Scientist: The target is a bacterial ChrR-like cupin domain-containing protein.

Target sequence: MSDVNPPDLLCRTADMAWINFGPGIDYKVLRTSAETGVWTVIFSCAKGSSFPPHFHHGAGEYLLTKGVMDYRAGVAHAGDYGYEPLGVYHERTEFHEDSELLFTNHGPIAFINPDQSIAMILDWKYFADKAREQTRAAA

Starting minibinder: NRAENVTKEERVEAQHALERELEEIDRQKKRGLPEAEVKRKAEEAIEKYARYFPSDEGVMMLRIYAAWALA

Folding the sequences together gives this model.
């Protein structure tokens, strides 16, 4: 029996560079798990930015640390926590102020086209790949 | 690199400008502009604003916004 504990993870987020995701949206990759499909990021969303329509193929949860987010459940302000159930469809998520949120999803998010086809999938592997690309570019 | 010097605010404005152009193209589509011409005009508009983004992913997201603006 090993006496060694599994390693903890500490992210010094102030030292991490932002990765551009879309118009007005950047992120920092904190953790990904191939075993569970879970991924955790910080999103930085400029005033006037939005996430286009998407489905959660794994439950999402967030803590809004700054700003104002207007979405399916209502208007969230800094300090608010939200849980986004498995299978939920979000028509559009909009940011009314410069915003930041800690976001964890327990599986994929699928952005969709108007004809309901899949336009893009965010999952643990997408973010793991982006984190590796960032590390190689910095080396 | 032009994309590296673009602020977050400038990227949001570029997205909104693209959306306004695409809404005009959608009005032309509803008045009978042929689908091939709609696609051509939309692609030209997307390419004009793609220069504001430092990554292929940013451009991919821009294309998703464009698809919804034309819907």
């Amino acid at each position: 029996m090993s006496d060694v504990n599994p390693p903890d993870l500490l992210c010094r987020t102030a030292d991490m560079a932002w990765i551009n995701f879309g118009p007005g949206i950047d992120y920092k990759v904190l953790r990904t798990s191939a075993e569970t499909g879970v991924w955790t990021v910080i999103f930085s969303c400029a005033k006037g930015s939005s996430f286009p329509p998407h489905f959660h193929h794994g439950a999402g949860e967030y803590l809004l640390t700054k700003g104002v987010m207007d979405y399916r459940a209502g208007v969230a302000h800094a300090g608010d926590y939200g849980y986004e159930p498995l299978g939920v469809y979000h028509e559009r998520t909009e940011f009314h102020e410069d915003s930041e949120l800690l976001f964890t999803n327990h599986g994929p998010i699928a952005f969709i086209n108007p004809d309901q086809s899949i336009a893009m999938i965010l999952d643990w592997k997408y973010f793991a790949d982006k984190a590796r690309e960032q590390t190689r570019a910095a080396a | 690199n032009r994309a590296e010097n673009v602020t977050k605010e400038e990227r949001v404005e570029a997205q909104h400008a693209l959306e306004r152009e695409l809404e005009e193209i959608d009005r032309q589509k509803k008045r009978g502009l042929p689908e091939a011409e709609v696609k051509r005009k939309a692609e030209e508009a997307i390419e004009k604003y793609a220069r504001y983004f430092p990554s292929d992913e940013g451009v991919m997201m821009l294309r998703i916004y464009a698809a919804w603006a034309l819907a």

All structures and changes in binding here are computed predictions, not laboratory measurements. What does D26Y+G58A do to the binder?

Colleague: It ranks about the same, so the starting design remains the parent. Binder position 26 makes no steady contact with either side chain. G58 only grazes the target's N20 to P23, and alanine's added methyl rests against target G22.

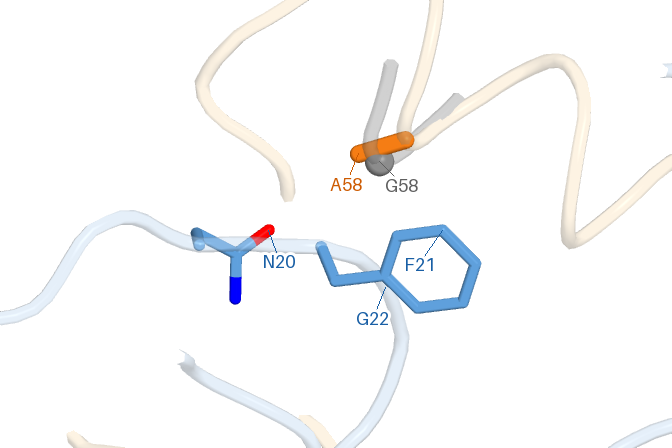
G58A beside target N20, F21 and G22, with the old side chain gray, the new one orange and target residues blue. Throughout, dashed lines are the polar contacts of just the one model drawn; the text counts only contacts that most of the models share.

Scientist: What about E9Y+F53W?

Colleague: Predicted affinity hardly moves, and neither change is kept. Y9 replaces a negative charge near target D98 with a hydrogen bond to it, while W53 lies against target P23 as phenylalanine does. Binder K8 loses a hydrogen bond to target S44, possibly offsetting any gain.

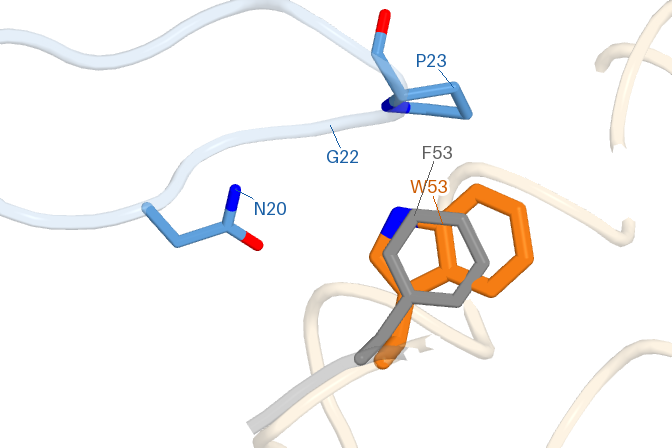
F53W near target N20, G22 and P23.

Scientist: And F53L+S55L+W68V?

Colleague: This mutant ranks far worse. It cannot be placed reliably on the target, so its contacts are unknown. The parent's W68 covers target P53, I112, N113 and P114, making its loss a plausible cause, but the three changes cannot be separated.

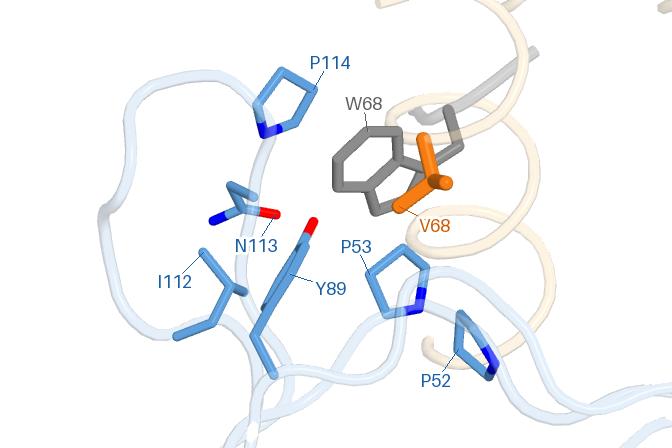
W68V with target P53, I112, N113 and P114.

Scientist: How does R11Q fare?

Colleague: The modelled interaction gets much stronger, and this becomes the parent. Arginine only skims the target. Glutamine packs against target P23 and hydrogen-bonds to N20 and the G24 backbone, suggesting that a shorter, neutral amide fits these polar groups better.

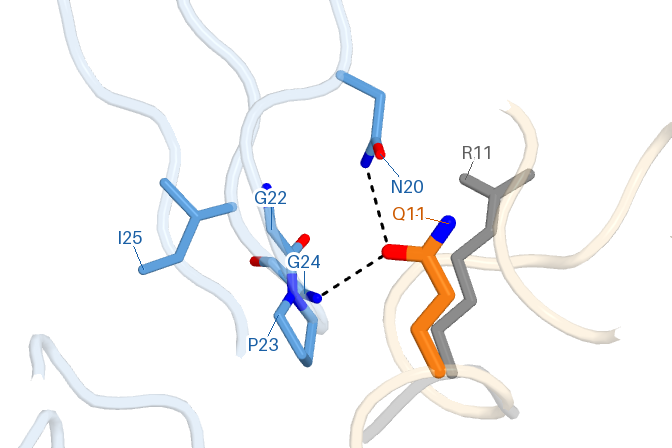
R11Q beside target N20, P23 and G24.

Scientist: What happens with M60V+M61Q+W68H?

Colleague: The ranking is essentially unchanged, so the parent stays. V60 still meets target M120, and Q61 trades some of methionine's packing for a hydrogen bond to the target's F21 backbone. H68 covers less than tryptophan but preserves the hydrogen bond to the target's I112 backbone, as its ring can also supply an NH.

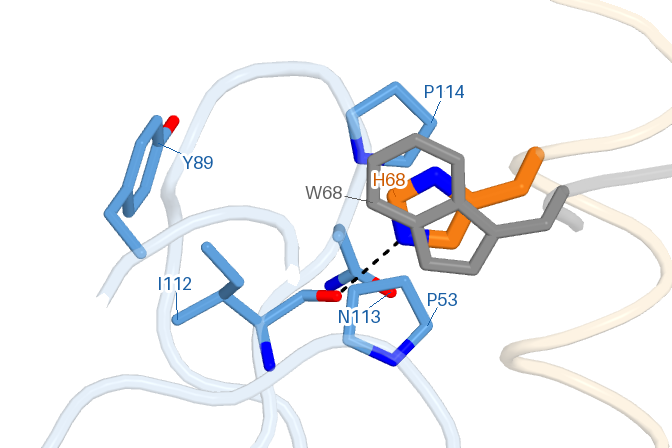
W68H near target P53, I112 and P114.

Scientist: And K8G+I64L?

Colleague: That pair is expected to reduce affinity. Glycine gives up lysine's hydrogen bonds to target S44 and its packing against G24, D26 and A46. L64 retains contact with target P52 and A119 and adds N113. The missing lysine seems the likelier cause, though it is not isolated.

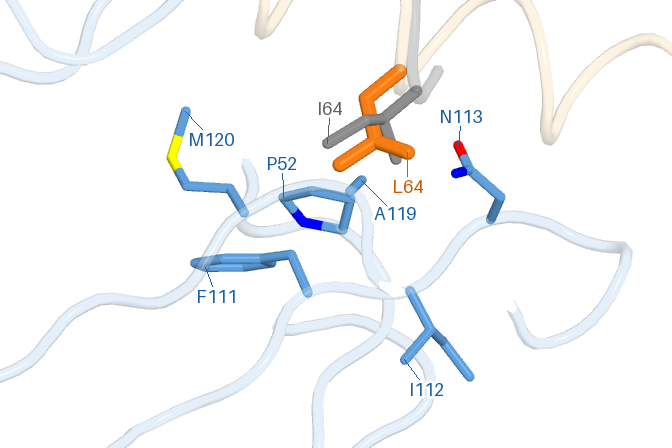
I64L among target P52, N113 and A119.

Scientist: What does Q15W+W68V give?

Colleague: It ranks worse. W15 sits against target P23, as glutamine does, while binder H16 loses its hold on target G48. Valine at 68 reaches only target P53, and its side chain cannot hydrogen-bond to I112. Either change could contribute.

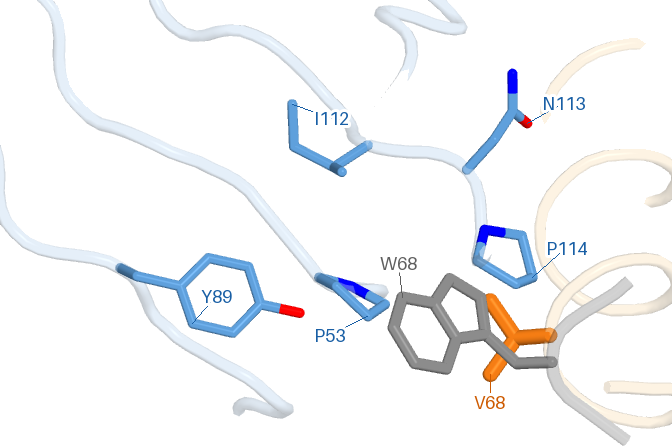
W68V beside target P53, Y89, I112 and P114.

Scientist: How about E57H alone?

Colleague: The modelled interaction is about as strong, and the change is dropped. Histidine forfeits the salt bridge to target K130 but hydrogen-bonds to target Y126 and the F21 backbone. Binder Y65 also loses some contacts, so gains and losses may cancel.

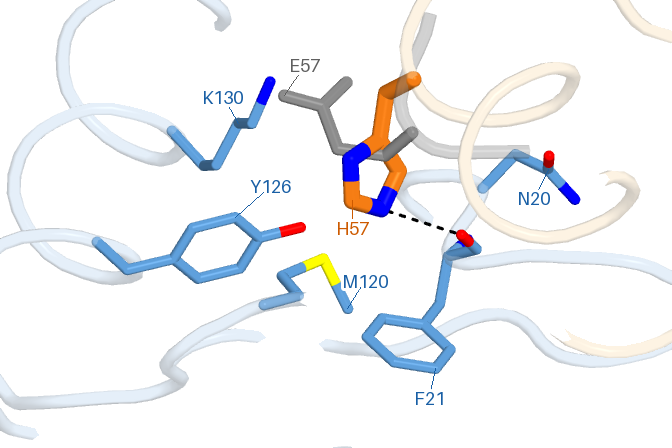
E57H with target F21, M120, Y126 and K130.

Scientist: What comes of S55Y+E57D+Y65I?

Colleague: It ranks better, and all three changes enter the parent. Y55 packs against target N20, which serine hardly reaches. The shorter D57 keeps the salt bridge to target K130 and adds a hydrogen bond to Y126. I65, however, loses tyrosine's hydrogen bonds to target S50 and most of its packing, so the combined gain may conceal a cost.

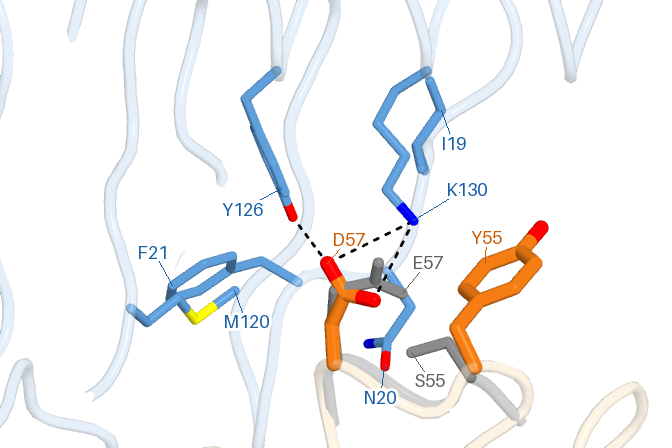
E57D and S55Y near target N20, M120, Y126 and K130.

Scientist: And E9H on that parent?

Colleague: No real shift in affinity is expected, so E9 stays. Histidine removes the like-charge pairing with target D98, hydrogen-bonds to it and touches A46. Tyrosine makes similar contacts, also without evident benefit, suggesting that this position contributes little.

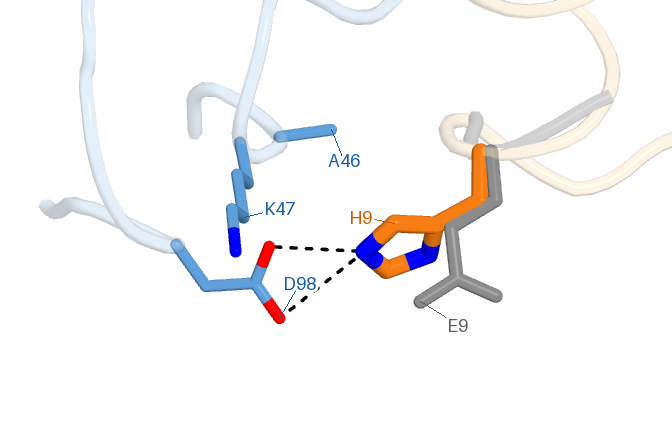
E9H beside target A46, K47 and D98.

Scientist: What about F53Y+P54V+A67E?

Colleague: The modelled interaction gets much weaker. Y53 keeps its contacts with target G22 and P23, but V54 loses proline's contact with N20, and E67 puts a charge against the nonpolar target P114. Removing proline may also loosen the binder's loop. No single change can be blamed.

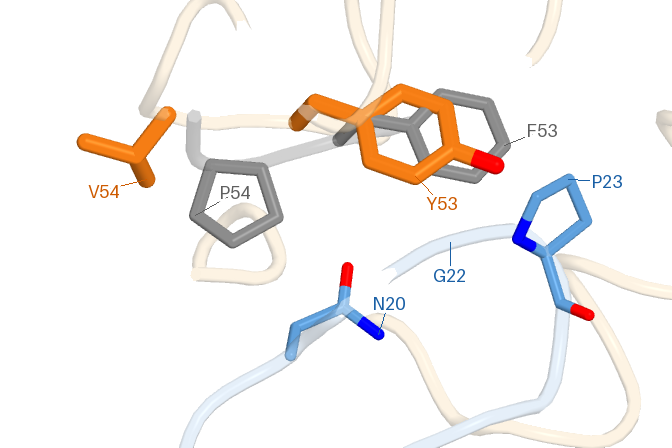
F53Y and P54V near target N20, G22 and P23.

Scientist: How does M60Y+I64L+W68L compare?

Colleague: It ranks worse than the parent. Y60 makes fuller contact with target M120, and L64 adds target F111 and N113. L68 still touches target P53 and P114 but loses the I112 hydrogen bond. Every mutant with valine or leucine at 68 falls back, whereas the histidine mutant holds level. That hints at a need for a ring donor, although each carries other changes.

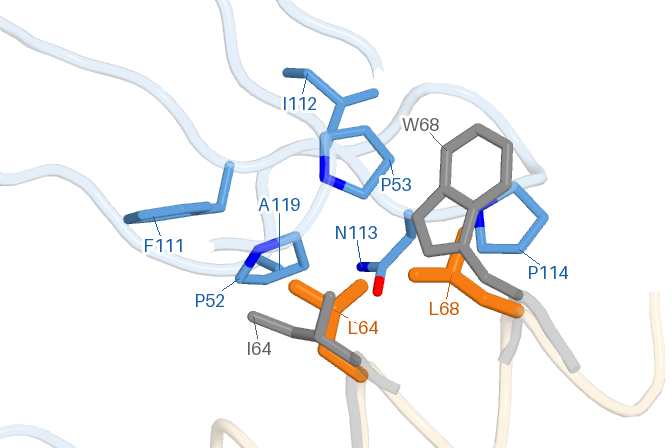
I64L and W68L among target P52, P53, F111, I112 and P114.

Scientist: What does M61F do?

Colleague: Predicted affinity falls. Phenylalanine keeps methionine's contacts with target F21, G22, P23, P52 and F111 and even adds M120, so contacts alone do not explain it. Perhaps a rigid ring fits less comfortably than flexible methionine or glutamine.

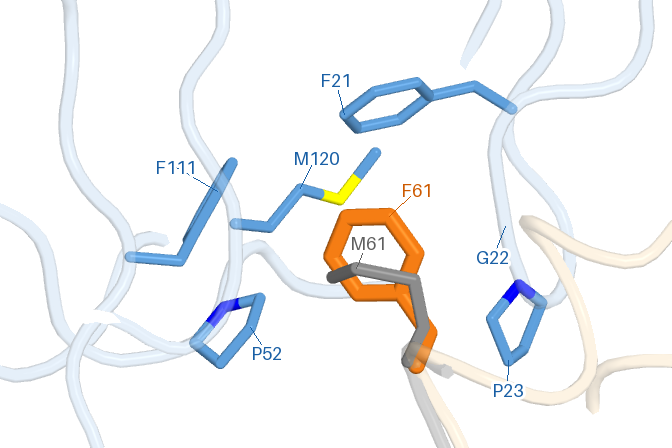
M61F surrounded by target F21, P52, F111 and M120.

Scientist: And F53M+I65Y?

Colleague: This pair is expected to enhance affinity and is carried forward. The restored Y65 hydrogen-bonds to the side chain and backbone of target S50 and packs against P52 and R92, all contacts that isoleucine lacks. M53 keeps target P23 but loses G22. Tyrosine looks the likelier contributor, though the two changes come together.

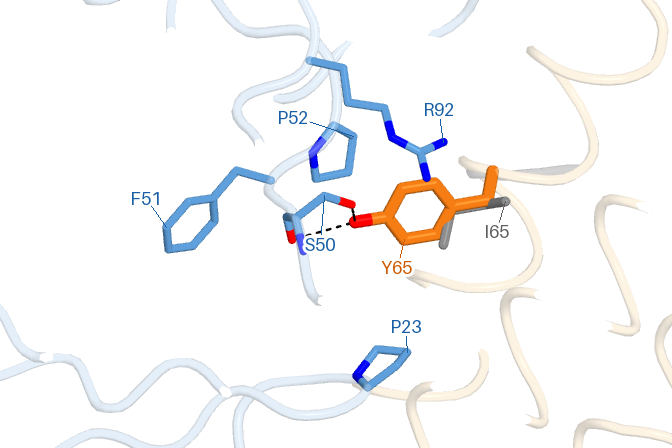
I65Y with target S50, P52 and R92.

Scientist: What is the effect of G58L?

Colleague: It ranks far worse. Leucine presses against target G22 and P23, which glycine just brushes, and binder M53 loses contact with P23. Since alanine is tolerated in an earlier mutant, there is probably room for a methyl group but little more.

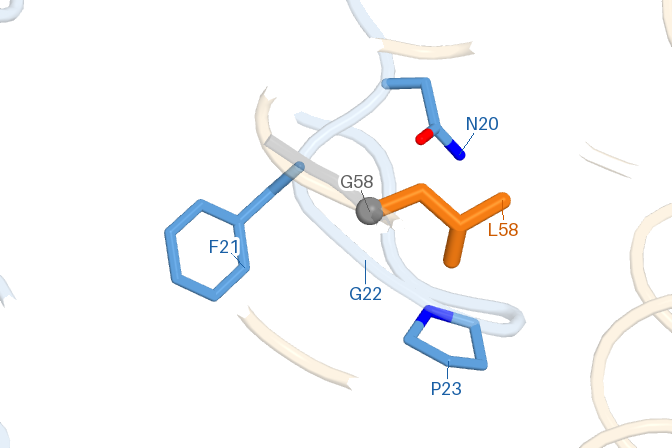
G58L beside target F21, G22 and P23.

Scientist: And V12H?

Colleague: A large drop in affinity is predicted. Valine nestles against target G48 and S49, whereas histidine meets A46 and hydrogen-bonds to the K47 backbone. Binder K8, Q11 and H16 each lose a hydrogen bond to the target's backbone, suggesting that the larger ring disturbs how the first helix sits.

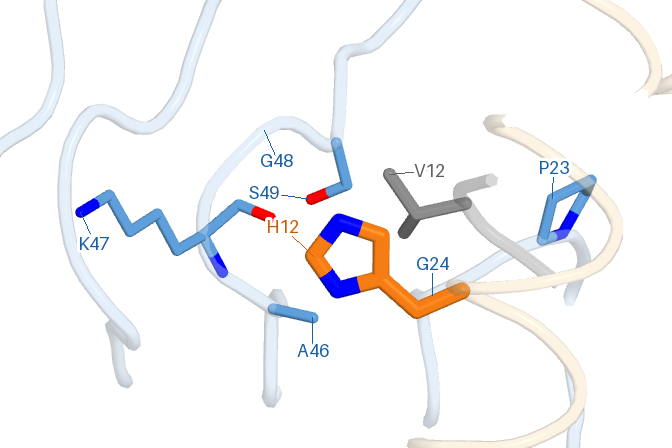
V12H near target A46, K47, G48 and S49.

Scientist: Which design is best overall?

Colleague: The one carrying R11Q+F53M+S55Y+E57D, with tyrosine back at 65. It ranks far better than the start, and its interface is predicted with confidence.

Final sequence: NRAENVTKEEQVEAQHALERELEEIDRQKKRGLPEAEVKRKAEEAIEKYARYMPYDDGVMMLRIYAAWALA

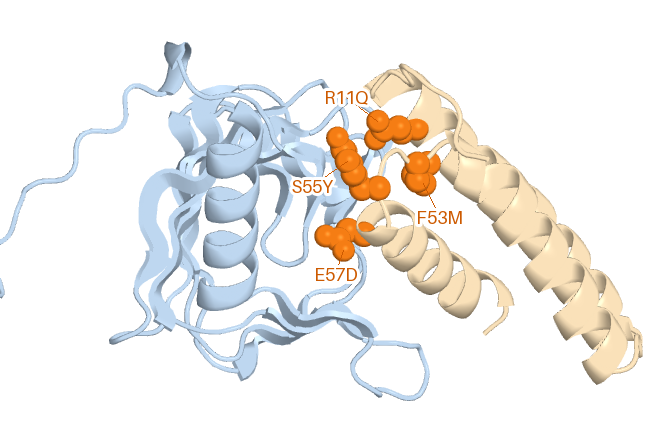
The final complex, with the target pale blue, the binder pale orange and side chains that differ from the start as orange spheres.

Scientist: So what does this target want from a binder?

Colleague: On the binder's first helix, the predictions favor glutamine at 11, the clearest single gain, bonding to target N20 and G24. They also favor a compact V12, with K8 and H16 in place to hydrogen-bond to target S44 and G48. In the binder's loop, M53 rests on target P23, and P54 and Y55 on N20.

On the third helix, the preferred design has D57 facing target Y126 and K130, a flexible M61 against F21 and P52, and Y65 bonding to S50. Position 68 appears to suit an aromatic ring that donates a hydrogen bond to the target's I112 backbone. Several of these preferences rest on combined changes.

The predictions argue most directly against bulk at binder positions 12 and 58 and phenylalanine at 61. More tentatively, they disfavor removing K8 or P54, a charge at 67 and an aliphatic side chain at 68.